A nanobody against a MoaD/ThiS family protein

The target is a MoaD/ThiS family protein from Thermoprotei, a member of a family of small, ubiquitin-like sulfur carriers.

Target sequence: MVVVKVFGYIADIVGWDEKSVDVKGEAELRELLESIVEQEKLVRIIELIGKGQAKILVNGVEASLSTIMQQGDEVAIIPLPSGG

Starting nanobody: QVQLVESGGGLVQAGGSLRLSCAASGRSSSHHNMGWFRQAPGKERESVAAISRRERIFHYADSVKGRFTISRDNSKNTVYLQMNSLKPEDTAVYYCAAHDYGLLIFYEGDPYWGQGTQVTVSS

Computed backbone of the complex, before any changes:
């Protein structure tokens, strides 16, 4: 399965802190997130990423919504300090 | 607007198999994530299985994993649930559901619902 973990205030936005799904072959990260996050909440997360207030890691490496996912991958969506 | 019609329910002995079908009409089901839910008497409706619109992302409830298989045929606008090794605990009304973009599993959205099909598993 692919495990998606959400940290900090982002968990409050989505209403959960961990979800798991199975992937057959390959899928883009965007498609995976669309299947477990409500569209309006996903738009909010994407805006946070664009402002440098959150980022996505896949298997510990910074990733984008176009990253190709496969079975066994881990996703983390983490908040970043705004003050920098 | 999507209309969903379930079929394939019935009475089966424990250990048996059934295949449920859910025919979608109206807008193409290929634009929706699809899933199966069930509700036993006196219990809350629960997610059973879900499949993404592009058939690449799946979810199964722990209680059915390894026994049930969800699939879809977008050319026929139909989603299926193959149920093997049925147990009396699987007795419920099974509902097909379709979500607009985003949700694979029913959490807080309002999916389109079918009317349900009864599955009864005798001991």
């Amino acid at each position: 399965m692919v495990v998606v973990k959400v940290f900090g205030y982002i968990a409050d936005i989505v209403g959960w802190d961990e979800k798991s799904v199975d992937v057959k072959g390959e899928a883009e990260l965007r498609e995976l997130l669309e299947s477990i996050v409500e569209q309006e909440k996903l738009v909010r997360i994407i805006e946070l990423i664009g402002k440098g207030q959150a980022k996505i890691l896949v298997n510990g490496v910074e990733a984008s919504l176009s990253t190709i996912m496969q079975q066994g991958d881990e996703v983390a969506i983490i908040p970043l300090p705004s003050g920098g | 607007q999507v209309q969903l019609v379930e079929s394939g329910g019935g009475l089966v002995q424990a250990g048996g198999s059934l295949r449920l079908s859910c025919a979608a009409s109206g807008r193409s089901s290929s634009h929706h994530n699809m899933g199966w839910f069930r509700q036993a008497p006196g219990k809350e409706r629960e997610s059973v299985a879900a499949i993404s619109r592009r058939e690449r992302i799946f979810h199964y409830a722990d209680s059915v994993k390894g026994r049930f298989t969800i699939s879809r045929d977008n050319s026929k606008n139909t989603v299926y649930l193959q149920m093997n090794s049925l147990k009396p605990e699987d007795t419920a009304v099974y509902y097909c559901a379709a979500h607009d973009y985003g949700l694979l599993i029913f959490y807080e959205g309002d999916p389109y619902w079918g009317q349900g099909t009864q599955v009864t598993v005798s001991s």

The site runs along a strand (Lys19 to Val23), through a loop (Lys24 to Ala27) and on to a helix and the turn beyond it (Glu31 to Glu38). Numbering is sequential along each chain and follows no antibody scheme. Every residue named below with a number under 40 is the target's, and the rest are the binder's. All structures and effects on binding are computed, and none has been measured.

The starting design, which is the first lead, binds mainly through CDR2 in the model. Arg56 and Phe58 form main-chain hydrogen bonds with target Lys24 and Asp22, and Ile57 lies between strand and helix. Arg53 forms a salt bridge with target Glu34, and in CDR3 the backbone of Leu104 bonds to that of target Ser35.

1. There is reason to expect that E55Y and F58I in CDR2, with Y101V in CDR3, make binding weaker. In the current lead, Phe58 rests against target Lys24, while Glu55 and Tyr101 only graze Lys24 and Gln39. Isoleucine offers the lysine chain a less flat surface than a ring does. However, the mutant cannot be placed reliably on the target, so no single mutation can be blamed.

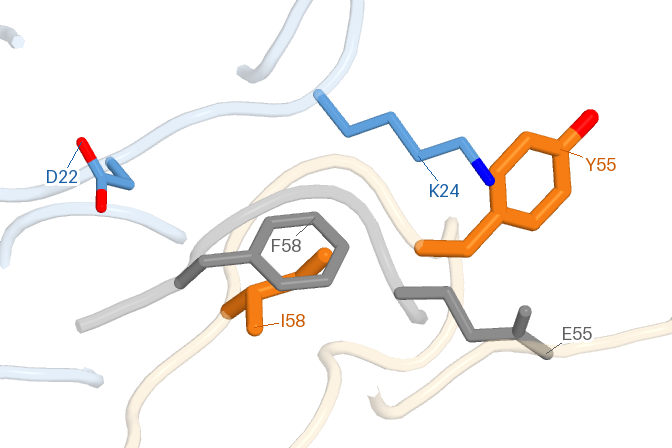
F58I and E55Y near target Asp22 and Lys24, with old side chains in gray, new ones in orange and target residues in blue. In every panel, a dashed line is a polar contact in that particular model; the text follows the consensus of the predictions, so the two can differ.

2. When G102L is put into CDR3, predicted affinity falls. Gly102 lies at the end of the target helix, just brushing Glu34 and Ser35. The mutant has no dependable binding mode, but this lone change suggests that leucine fits the space poorly or restricts a backbone shape that glycine allows.

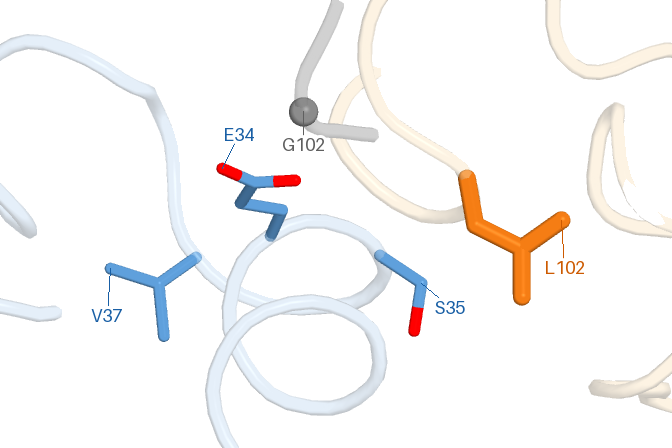
G102L laid onto the lead's pose, beside target Glu34, Ser35 and Val37.

3. After R56H, F58T and G102N, the computed affinity is lower. Arg56 normally lies along target Glu26 and Ala27 and hydrogen-bonds to the Glu26 backbone. Histidine shortens that reach, threonine removes the ring against Lys24, and asparagine adds a polar group near the helix. The modelled complex is too uncertain to show which matters.

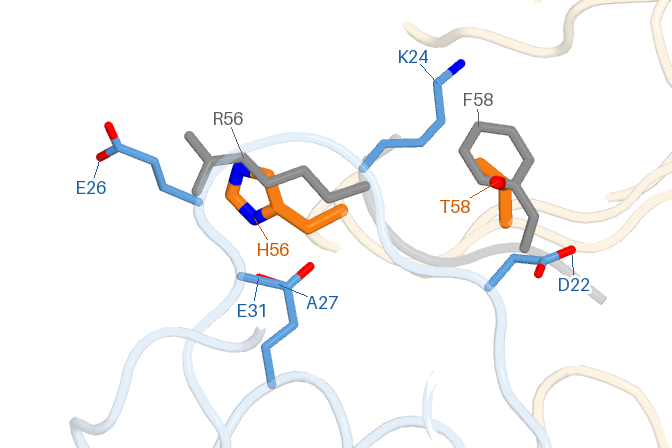
R56H and F58T with target Asp22, Lys24, Glu26, Ala27 and Glu31.

4. F58V with L104V is expected to weaken binding. Both original residues make backbone hydrogen bonds, to target Asp22 and Ser35 respectively. Valine could in principle keep these, but its shorter, branched side chain may change the fit around them. No reliable complex emerges to test that idea.

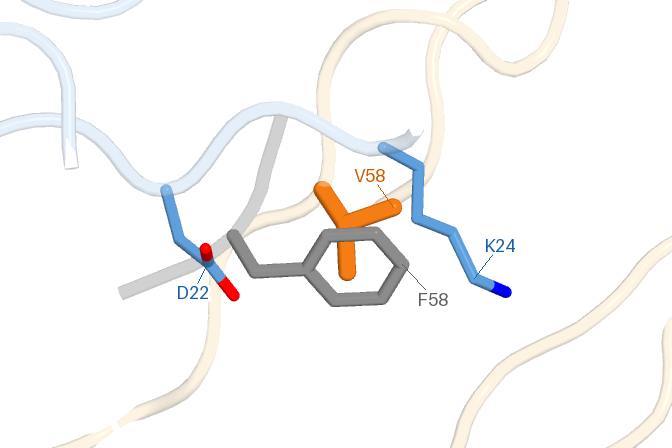
F58V beside target Asp22 and Lys24.

5. With R56Q and G102E in the binder, modelled affinity drops, and the binding mode becomes uncertain. The pair removes a positive charge near target Glu26 and adds a negative one near Glu34. Repulsion from this acidic surface is a plausible contributor, though the two mutations are not separated.

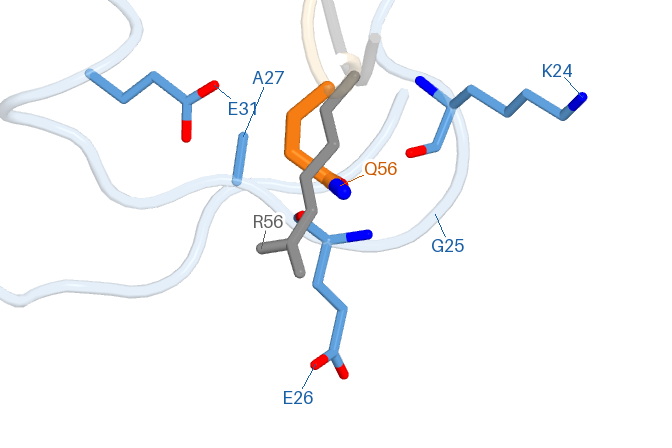
R56Q with target Lys24, Gly25, Glu26, Ala27 and Glu31.

6. After R54Q, G102I and L104Q, predicted affinity is lower. Arg54 lies against target Glu31 in the current lead, and glutamine gives up that charge complementarity. CDR3 meanwhile gains bulk at 102 and loses a hydrophobic side chain at 104, both near target Ser35. The mutant has no well-defined position, leaving the cause open.

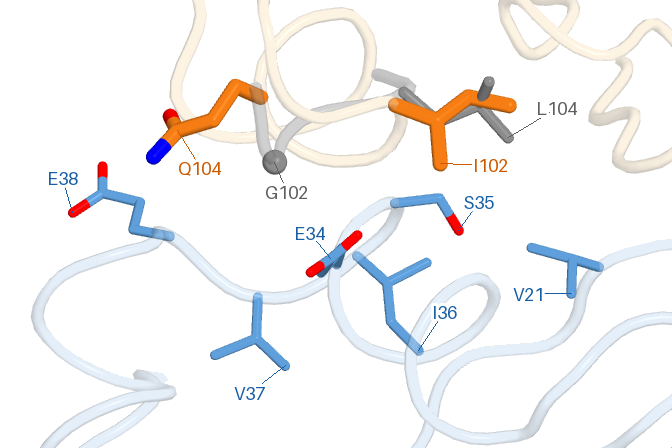
G102I and L104Q laid onto the lead's pose, near target Val21 and Glu34 to Glu38.

7. There is reason to expect weaker binding from R56H, F58G and L104Q. All three sit where the binder's main chain bonds to the target's, at Lys24, Asp22 and Ser35. Glycine adds flexibility and glutamine adds polarity, either of which might unsettle these anchors, but the model offers no trustworthy contacts to check.

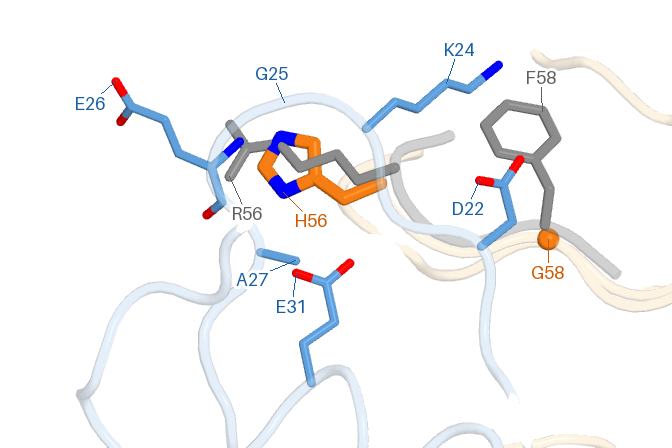
R56H and F58G with target Asp22, Lys24 to Ala27, and Glu31.

8. When R56H and F58G are combined with G109E, computed affinity falls. Gly109 in CDR3 has no persistent contact with the target, and the mutant again lacks a reliable placement. Since Leu104 is intact here, suspicion falls on the CDR2 pair shared with mutant 7, although the added acid may contribute.

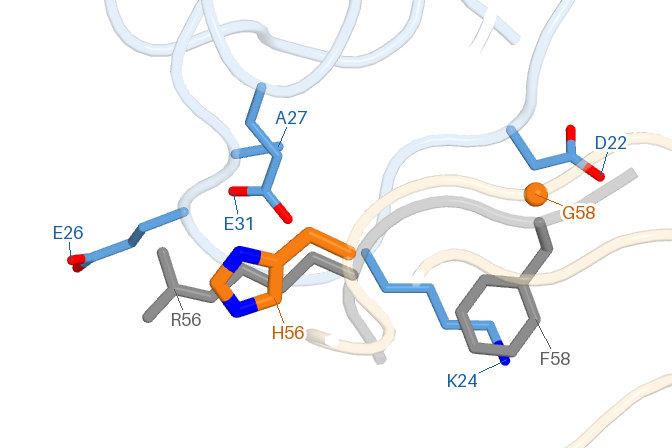
R56H and F58G near target Asp22, Lys24, Glu26, Ala27 and Glu31.

9. After I105D, predicted affinity is higher. Ile105 in CDR3 makes no lasting contact, whereas aspartate forms a salt bridge with Lys19 on the target strand. Arg56 also comes to rest against target Glu31. The single mutation earns the credit, probably by replacing an unused hydrophobic group with a complementary charge. This mutant becomes the current lead.

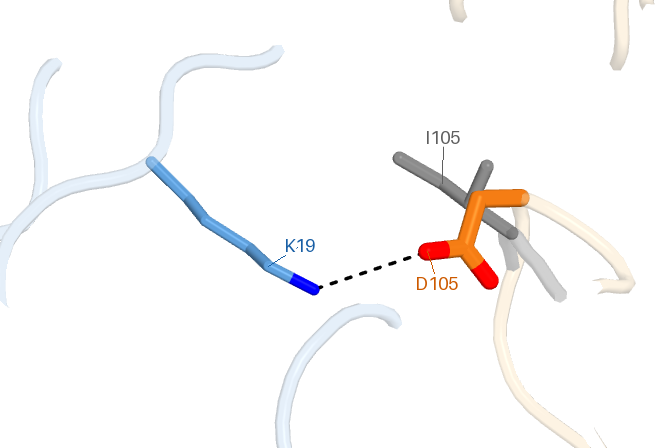
I105D and target Lys19.

10. I57L, F58A and L104T are expected to make binding much weaker. Ile57 sits against target Val21, Glu31 and Leu32, Phe58 covers Asp22 and Lys24, and Leu104 bonds to the Ser35 backbone. Reshaping the first while shrinking the other two may remove too much nonpolar support at once. No dependable complex is obtained, and the I105D lead stands.

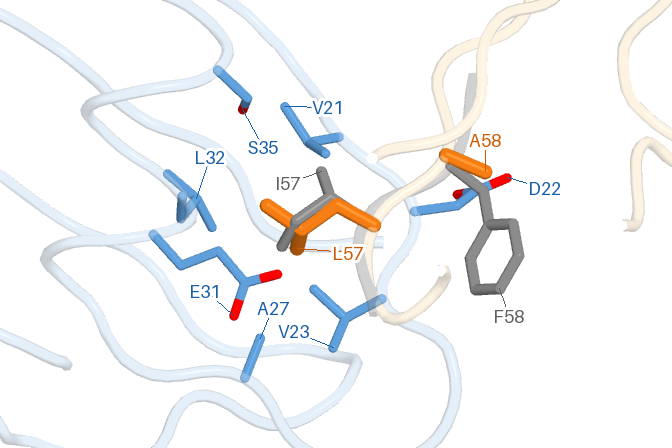
I57L and F58A with target Val21 to Val23, Ala27, Glu31, Leu32 and Ser35.

11. When E55G, F58A and P111A are introduced, modelled affinity falls sharply. The ring over target Asp22 and Lys24 is removed, while Glu55 was only a marginal contact and Pro111 in CDR3 had no stable one. Adding glycine and removing proline could loosen both loops, but with the mutant's position uncertain, contacts cannot explain the size of the loss.

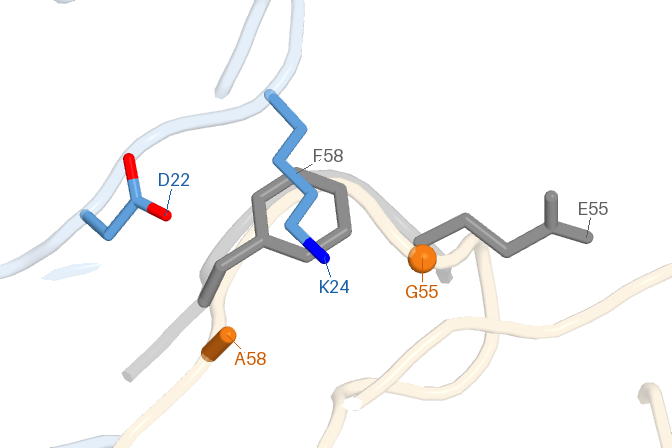
F58A and E55G beside target Asp22 and Lys24.

12. After R56H, Y101G and G102T, computed affinity is higher. His56 keeps the backbone bond to target Lys24 and replaces the arginine's salt bridge to Glu31 with hydrogen bonds. Gly101 gives up the tyrosine's contact with Gln39, but Thr102 now lies against Ser35, Ile36, Val37 and Glu38. Ser52 also gains a hydrogen bond to Glu31, and Ile57 and Phe58 extend their packing. Threonine may suit the helix end better than the residues tried before, or the neighboring glycine may let it fit. R56H, present in three weaker mutants, is evidently acceptable in this setting. All three mutations are carried forward.

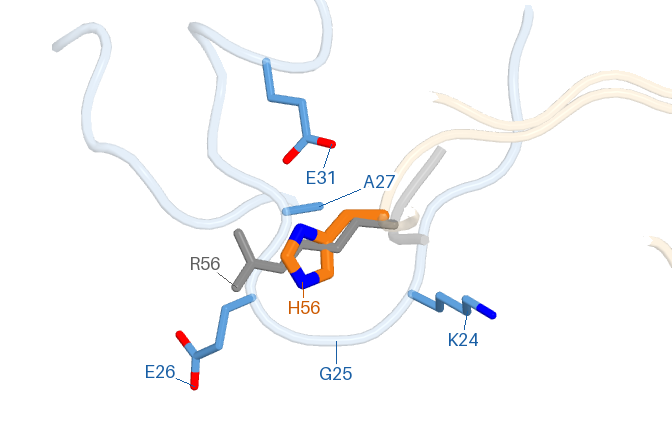
R56H with target Lys24, Gly25, Glu26, Ala27 and Glu31.

13. There is reason to expect that S52N, E55G and F58A strengthen binding. Asn52 hydrogen-bonds to both Glu31 and Ser35 of the target, where serine reached only Glu31, and Gly55 removes an acid from the vicinity of Glu31. Ala58 loses the ring's packing but keeps the backbone bond to Asp22. His56 trades its packing on the target loop for a bond to the Glu26 backbone, framework Ile70 bonds to Lys24, and Leu104 meets Trp16. E55G and F58A also appear in mutant 11, so their effect seems to depend on the surrounding sequence. The current lead takes all three.

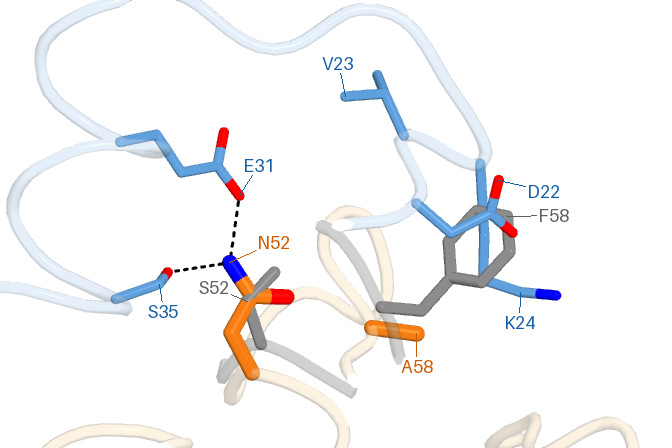
F58A and S52N with target Asp22, Val23, Lys24, Glu31 and Ser35.

14. With R54S, G55S and I57R, predicted affinity drops steeply. Serine cannot keep the salt bridge from Arg54 to target Glu31, and position 55 loses the freedom of glycine. Arginine at 57 brings a charge to the largely nonpolar patch of Val21, Val23 and Leu32. Any of these could be costly, and the mutant has no reliable binding mode to distinguish them.

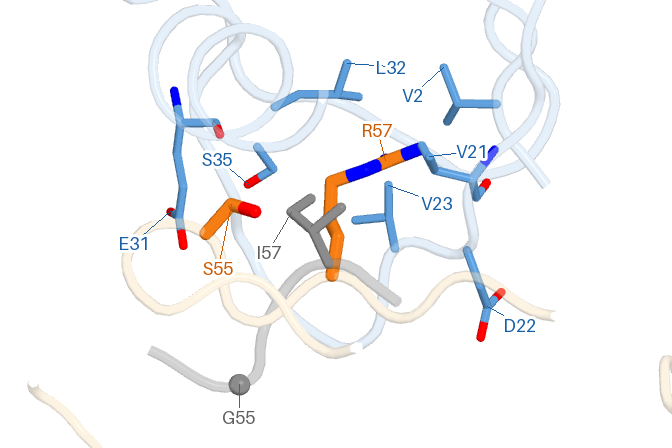
I57R and G55S laid onto the lead's pose, near target Val2, Val21 to Val23, Glu31, Leu32 and Ser35.

15. After H56V and I57L, modelled affinity is higher. Val56 gives up the histidine's bonds to target Glu26 and Glu31, but lies against Gly25 and pairs its backbone with both Lys24 and Gly25. Leu57 keeps Val21, Val23 and Leu32, exchanging Ser35 for Ala27 and Glu31. Arg54 picks up the Glu26 backbone, while Asn52 loses Ser35. A closer fit to the target loop may explain the gain, and I57L alone is unlikely to account for mutant 10. Both mutations pass into the current lead.

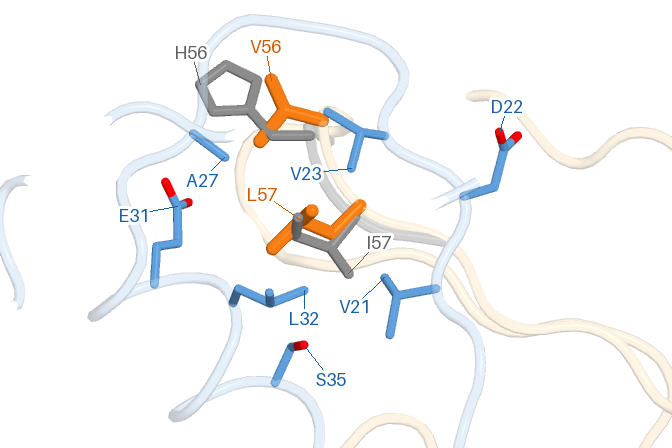
I57L and H56V with target Val21 to Val23, Ala27, Glu31, Leu32 and Ser35.

16. H99F and D105E, both in CDR3, are expected to make binding stronger. Position 99 has no persistent target contact with either side chain. Asp105 no longer holds its salt bridge to Lys19 in the current lead, and Glu105 lies near the like charge of target Glu38. These contacts do not explain the improvement. Both mutations are kept.

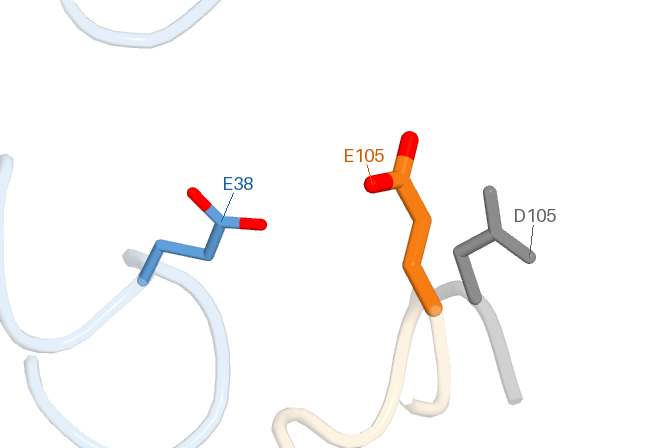
D105E and target Glu38.

Mutant 16 is the best design overall, with a confidently modelled interface and much stronger predicted binding than the start. It carries S52N, E55G, R56V, I57L, F58A, H99F, Y101G, G102T and I105E.

Final nanobody: QVQLVESGGGLVQAGGSLRLSCAASGRSSSHHNMGWFRQAPGKERESVAAINRRGVLAHYADSVKGRFTISRDNSKNTVYLQMNSLKPEDTAVYYCAAFDGTLLEFYEGDPYWGQGTQVTVSS

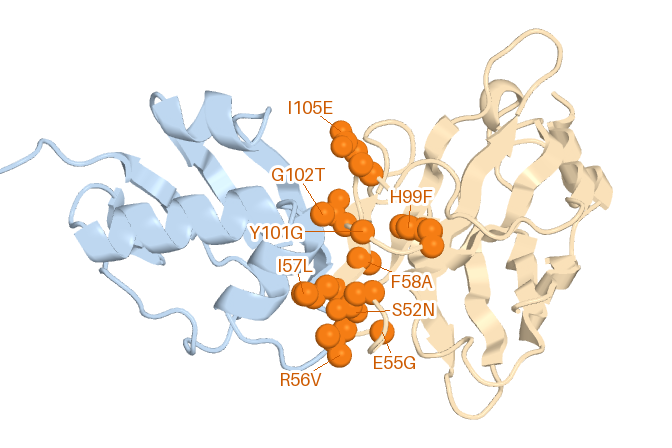
The final complex, with the target in pale blue, the binder in pale orange and side chains that differ from the start as orange spheres.

The predictions favor a binder whose CDR2 main chain pairs with target Asp22, Lys24 and Gly25. Positions 56 and 58 supply these bonds and can be as small as valine and alanine, given suitable neighbors. Between them, position 57 is best served by leucine or isoleucine against target Val21, Val23 and Leu32. Target Glu31 is matched by a hydrogen-bonding side chain at 52 and an arginine at 54.

In CDR3, the models favor threonine at 102, alongside glycine at 101, against the end of the target helix. Leu103 bonds to the Ser35 backbone, and Leu104 covers target Trp16, Lys19 and Ile36. An acid is preferred to isoleucine at 105, though its salt bridge does not persist.

The changes to avoid, on this computed evidence, are leucine at 102 beside Tyr101 and, less certainly, a charge at 57, loss of Arg54, or a smaller or polar residue at 104. The latter three occur only in combinations, and several other mutations change fortune with their neighbors, so each is best judged in the sequence that will carry it.